Engineer: The target is a DUF1798 domain-containing protein from Staphylococcus.

Target sequence: MTERPFQQLLADISEVESRYIAAREGQQYDFNNDIVPFVGQIDAHLTQTEQATQQFIAQRERIETLLKTLSVSCHDARTSKKQFYDQLKTIKHDIMTIMQ

Starting nanobody, numbered sequentially along the chain: EVQLVESGGGLVQPGGSLRLSCAASGRTSSILAMAWFRQAPGQEREFVAGISLADGKTLYADSVRGRFTNSRDNSKNTLYLQMNSLRAEDTAVYYCAAGLPLYSADLPDSSKYVYWGQGTLVTVSS

Backbone model:
Amino acid sequence: MTERPFQQLLADISEVESRYIAAREGQQYDFNNDIVPFVGQIDAHLTQTEQATQQFIAQRERIETLLKTLSVSCHDARTSKKQFYDQLKTIKHDIMTIMQ
Amino acid sequence: EVQLVESGGGLVQPGGSLRLSCAASGRTSSILAMAWFRQAPGQEREFVAGISLADGKTLYADSVRGRFTNSRDNSKNTLYLQMNSLRAEDTAVYYCAAGLPLYSADLPDSSKYVYWGQGTLVTVSS
Repeated sequence: MTERPFQQLLADISEVESRYIAAREGQQYDFNNDIVPFVGQIDAHLTQTEQATQQFIAQRERIETLLKTLSVSCHDARTSKKQFYDQLKTIKHDIMTIMQ
Repeated sequence: EVQLVESGGGLVQPGGSLRLSCAASGRTSSILAMAWFRQAPGQEREFVAGISLADGKTLYADSVRGRFTNSRDNSKNTLYLQMNSLRAEDTAVYYCAAGLPLYSADLPDSSKYVYWGQGTLVTVSS
């Protein structure tokens, strides 16, 4: 029950990384057709994790903050590679802490 | 799915003050920034003030810096614009916007905003 919404976030992180790699290779994304729907999807998945558990508040808040930012910044080739991957590692660590 | 409702507009004399409010409702967790834009008759819509919801940093257009103050409620659902020392050129319909600017430099870019209010009229006239 609690783990399924966080497993969805792991899949979201894979898609975030895929979009970033593509952006750095020259992929252009349309704001209304590509970016806004993706951000909305990530937001909906984050909402499901809030409903799944009342524990791990600090980790959940950090996941929400970072993933919301990454869901937009992954579409911009100018996003720092180091910052992007450091933030991604942080989110993965927090998810694994929650899922144990 | 985010609704924005502006209020607080009206008629005021030059040198006067008004406070605009923008109440946000719905899935506000999906937005990263809020801003005020304004449009005078026959003019392009222009940026007035914006705030990042992530870090609270504010940016102002040069024409209003020192006279207008952007702020928000601790609940994070209402954005305010305190307008002091009003001038005739401040006459416009003021719009609240919410969207996805990541950096303070992006706050003036109206194309980064997803949700817009219907506007509130501010008239500065003697």

Analyst: Nothing here is measured in a lab: the structures and the verdict on each change come from a prediction model.

Engineer: What does S30W do? In the binder's CDR1, S30 rests against the target's D43.

Analyst: It makes a poorer predicted binder. The model no longer places the nanobody with confidence, so there are no new contacts to read. Tryptophan may be too bulky to fit against this target helix. The starting design remains the reference.

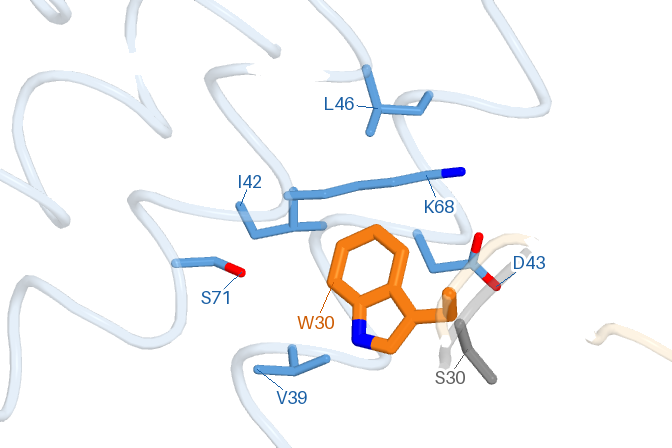
S30W near target V39, I42, D43 and K68, with the old side chain gray, the new one orange and target residues blue. In every panel, a dashed line is a polar contact in that particular model; the description keeps to bonds found in a majority of the models.

Engineer: In CDR3, L100 lies against the target's F31 and V39. How does L100I fare?

Analyst: That is a predicted loss, with no reliable binding position. Isoleucine is similarly hydrophobic but branches closer to the backbone, so shape probably matters here. Leucine stays.

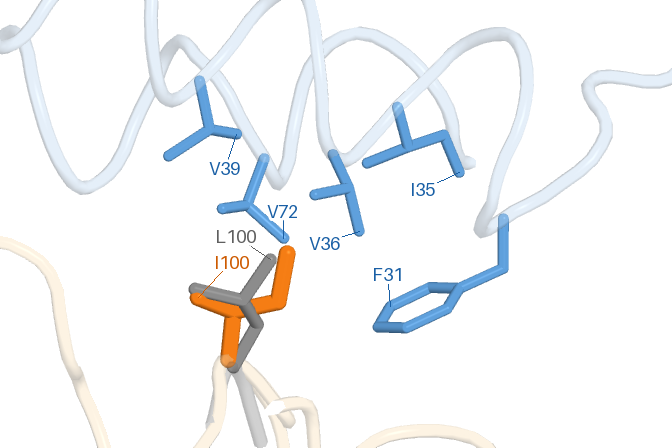
L100I with target F31, V36, V39 and V72.

Engineer: And S111R? This CDR3 serine only grazes the target's F31.

Analyst: The prediction is about level, so the change is not kept. Arginine also just grazes F31, which suggests a peripheral position. Elsewhere, binder Y103 meets target R78 and binder D106 forms a salt bridge with it, without a net benefit.

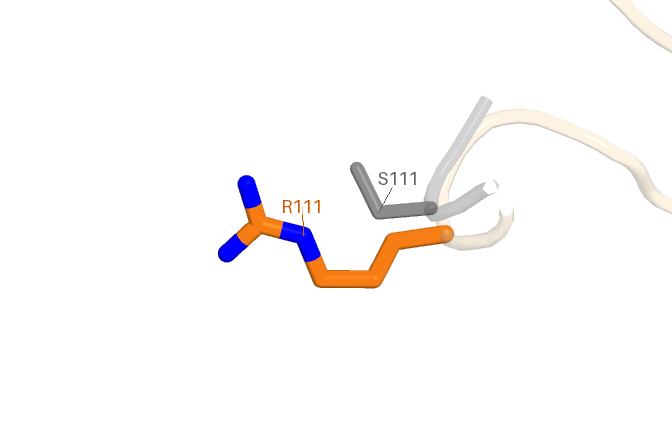
S111R, with no target residue close enough to be drawn.

Engineer: A54, in CDR2, has no consistent contact with the target. What about A54R?

Analyst: The variant is more likely to bind, by the model, and becomes the reference. The longer side chain reaches the target's T69, but so faintly that the contact hardly explains the gain.

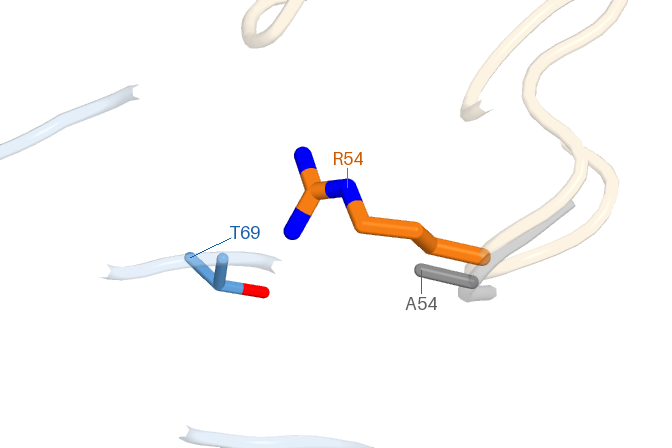
A54R beside target T69.

Engineer: K112 in CDR3 leans on the target's F31. What happens with K112D?

Analyst: A large predicted loss follows, and the binding position becomes uncertain. Lysine's long hydrocarbon stem can lie along an aromatic ring, with its positive tip nearby. Aspartate is short and negative, so it probably offers neither advantage. K112 is retained.

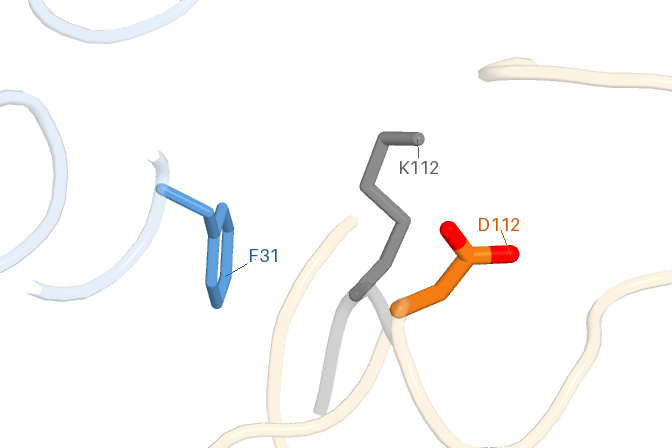
K112D near target F31, with the variant superposed on the reference's pose.

Engineer: Suppose S30I and V114Q come together. S30 touches the target's D43, and V114, in CDR3, sits against its F31 and V36.

Analyst: The pair is a poorer predicted binder and is set aside. I30 still touches D43, while Q114 loses F31 and only brushes V36. Weaker hydrophobic packing could be responsible, but this variant cannot separate the two changes.

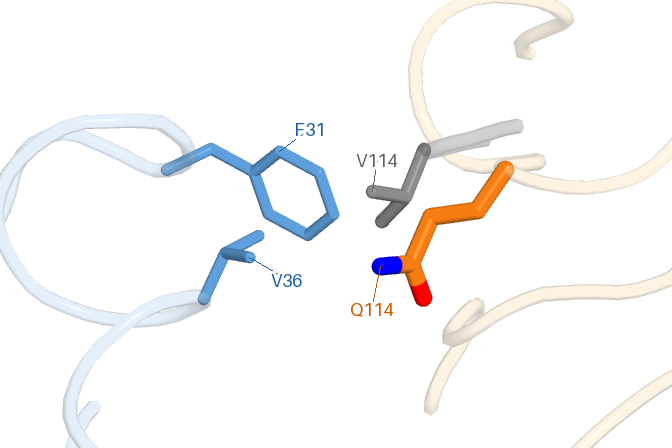
V114Q, one of the paired changes, with target F31 and V36.

Engineer: Then what does V114Q do alone, replacing the valine against F31 and V36?

Analyst: It too is less likely to bind, by the model, so valine stays. Glutamine keeps both contacts this time, and binder R54 settles against target T69. A polar amide probably suits this greasy patch less well than valine does. This change could account for the pair's loss, which leaves S30I an open question.

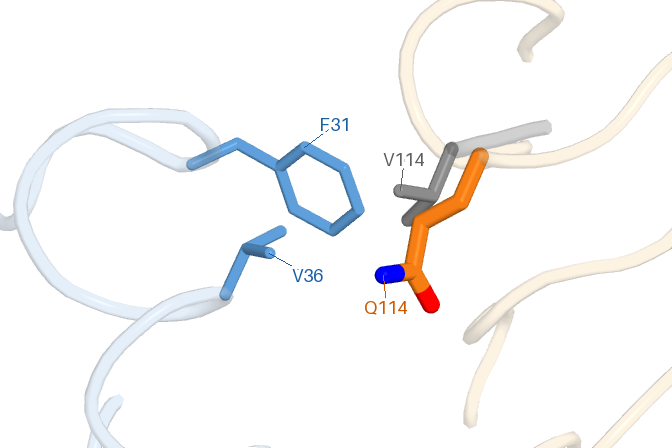
V114Q on its own, beside target F31 and V36.

Engineer: How about K112N, at the lysine that rests on the target's F31?

Analyst: It is a far poorer predicted binder, with no dependable placement, and is dropped. Asparagine is neutral, so aspartate's negative charge cannot be the whole story. Both replacements lack lysine's length and positive charge, and either could matter.

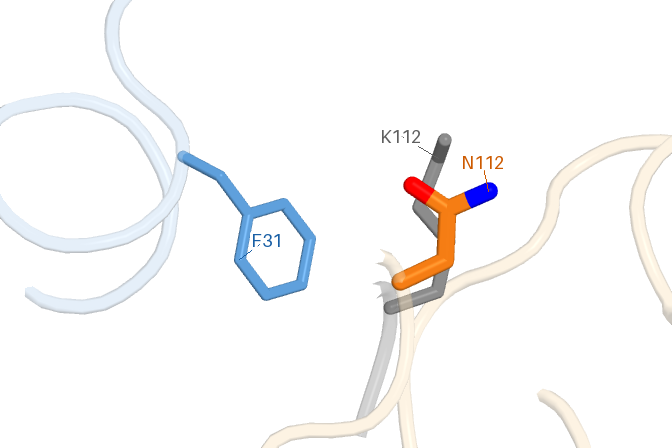
K112N next to target F31.

Engineer: Y103, in CDR3, lightly touches D76 and T79 in a target loop. What comes of Y103F?

Analyst: Predicted binding is essentially unchanged, and the reference stands. The phenylalanine lies against target R78 and binder R54 rests on T69, while binder V114 loses V36. The tyrosine hydroxyl seems to contribute little.

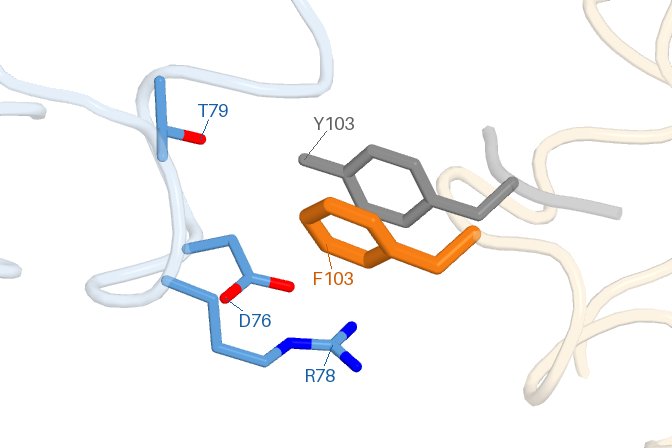
Y103F with target D76, R78 and T79.

Engineer: S29 in CDR1 hydrogen-bonds to the target's D43 and, through its backbone, to K68. What is the effect of S29G?

Analyst: There is no clear predicted gain or loss, so it is not adopted. Glycine keeps the backbone bond to K68 but gives up the bond to D43, which therefore looks dispensable. Binder K112 also comes away from F31, so that contact alone may not explain the lysine's importance.

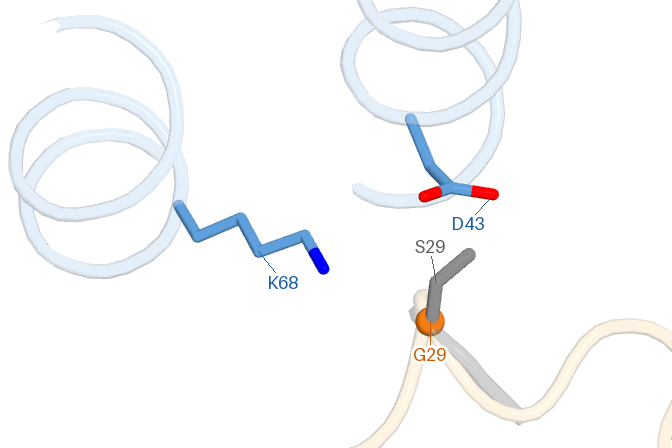
S29G with target D43 and K68.

Engineer: Take R27Y with L100I. R27, in CDR1, forms a salt bridge with target D43 and a hydrogen bond to the backbone of G40. L100 now touches F31, V39 and V72.

Analyst: Together they bring a large predicted loss, and the model finds no convincing arrangement. Neither is kept. Tyrosine cannot form the salt bridge, which plausibly adds to the cost, but L100I is already unfavorable alone and R27Y is not isolated.

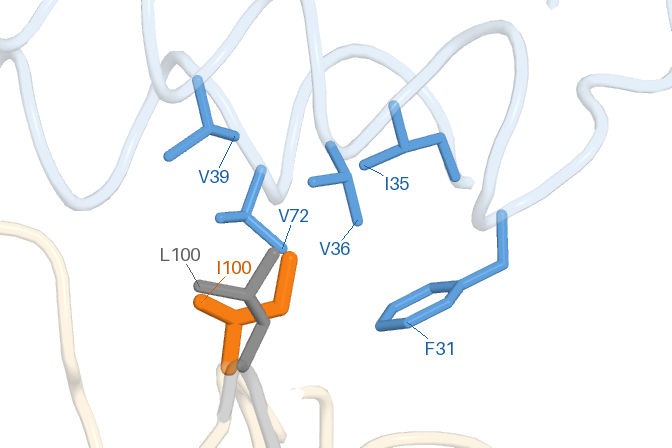
L100I, one of the paired changes, with target F31, V36, V39 and V72.

Engineer: What about S30N with L100N? The serine touches target D43, and the leucine touches F31, V39 and V72.

Analyst: This variant is much less likely to bind, by the model, and has no trustworthy pose. The reference holds. Putting an amide among three hydrophobic residues is a likely cause, though S30N may contribute too.

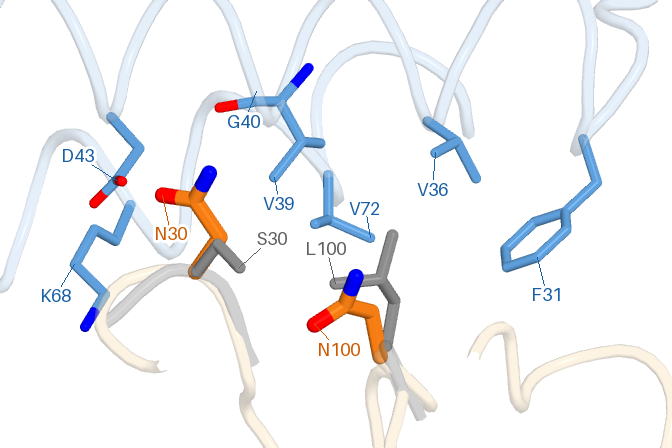
L100N and S30N near target F31, V39, D43, K68 and V72, with the variant superposed on the reference's pose.

Engineer: And S29I with S30I? S29 hydrogen-bonds to the target's D43 and K68, and S30 lies against D43.

Analyst: The result is a far better predicted binder, and it becomes the reference. I30 now nestles against V39, I42, D43 and K68. I29 loses the hydrogen bonds and merely skims D43, and binder V114 lets go of V36.

The contacts suggest that I30 fills a partly hydrophobic site that serine leaves open. Still, neither change appears alone, and I30 touches only D43 when paired with V114Q, so the credit belongs to both together.

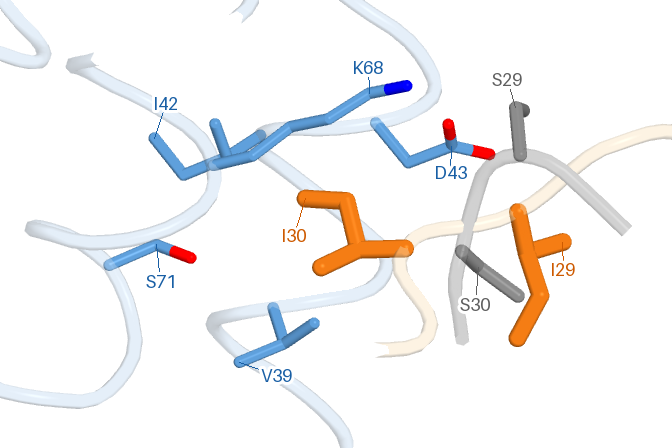
S29I and S30I with target V39, I42, D43 and K68.

Engineer: With I30 against the target's V39, I42, D43 and K68, what does I30K do?

Analyst: Predicted binding falls sharply, so isoleucine stays. Lysine forms a salt bridge with D43 and still touches V39 and K68, but loses I42. The ion pair apparently does not repay the lost hydrophobic fit, and a positive charge near the target's K68 may also be costly.

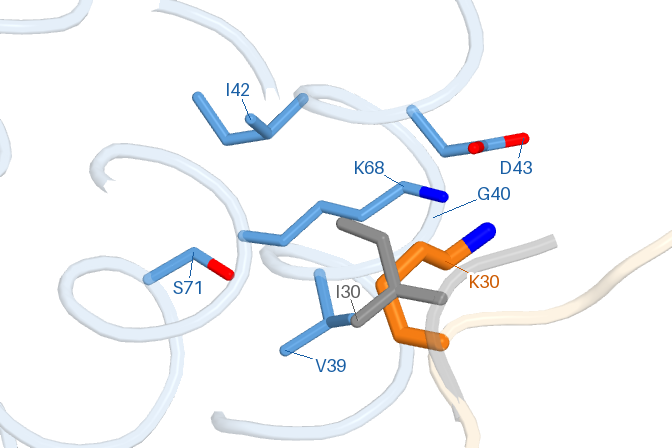
I30K with target V39, I42, D43 and K68.

Engineer: Binder I29 has only a glancing contact with target D43. How does I29P compare?

Analyst: It is a predicted gain and becomes the reference. Proline touches D43 just as lightly, but the backbone of binder I30 now hydrogen-bonds to that aspartate. Proline restricts backbone motion, so it may hold CDR1 in a shape that presents I30 well.

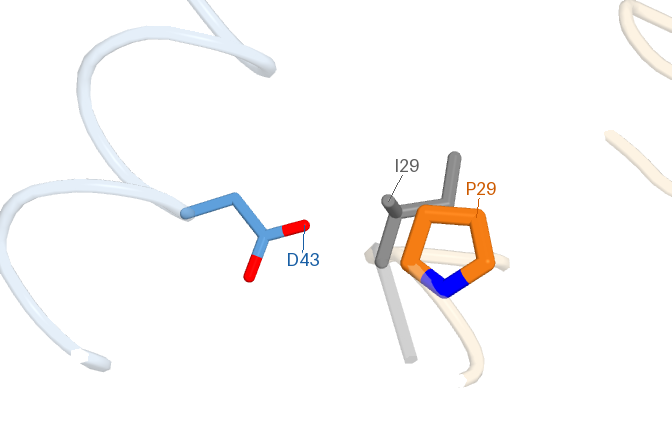
I29P beside target D43.

Engineer: L102 in CDR3 sits against the target's V72, S73 and D76. What about L102Q?

Analyst: The variant is a much poorer predicted binder and is not kept. Glutamine touches S73 and hydrogen-bonds to its backbone, but loses V72 and D76. One hydrogen bond seems a poor exchange for leucine's broader nonpolar contact.

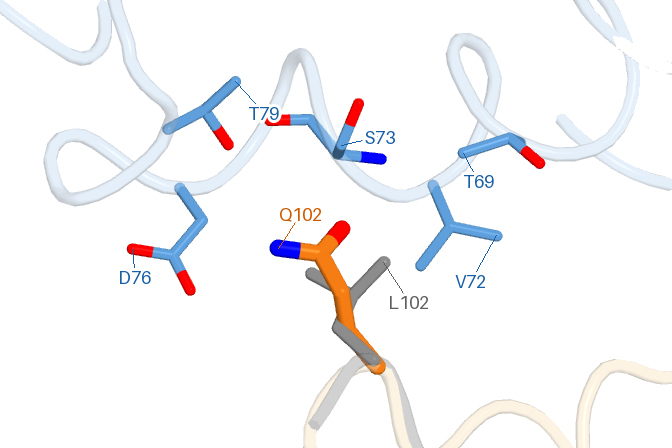
L102Q with target V72, S73 and D76.

Engineer: Which design comes out best overall?

Analyst: The one carrying S29P, S30I and A54R relative to the start. It is a far better predicted binder than the starting nanobody, and its interface is modelled with confidence.

Final sequence: EVQLVESGGGLVQPGGSLRLSCAASGRTPIILAMAWFRQAPGQEREFVAGISLRDGKTLYADSVRGRFTNSRDNSKNTLYLQMNSLRAEDTAVYYCAAGLPLYSADLPDSSKYVYWGQGTLVTVSS

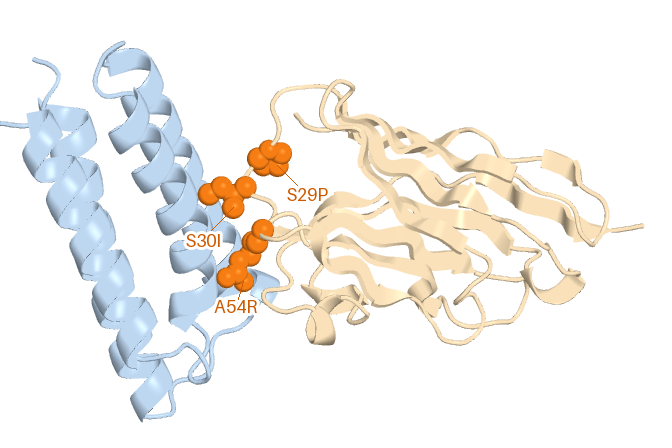
The whole final complex, with the target pale blue, the binder pale orange and side chains that differ from the start as orange spheres.

Engineer: So what does this target want from a binder?

Analyst: The predictions favor well-fitted hydrophobic side chains against its helices. In CDR1, that means isoleucine at 30, against target V39, I42, D43 and K68, with proline before it. In CDR3, it means leucine at 100 against F31, V39 and V72, leucine at 102 against V72, S73 and D76, and valine at 114 against F31 and V36. Binder L32 also touches V72, though it is never varied.

The predictions also favor lysine at 112, beside target F31, and arginine at 54, for reasons the contacts leave unclear. Binder R27 pairs with target D43 and hydrogen-bonds to T47, and binder D106 pairs with R78, but neither is tested separately. Position 103 tolerates tyrosine or phenylalanine, and 111 serine or arginine.

The predictions argue against tryptophan or lysine at 30, isoleucine at 100, short polar residues at 112, and glutamine at 102 or 114. At 30 and 102, even a new salt bridge or hydrogen bond does not appear to make up for lost hydrophobic packing.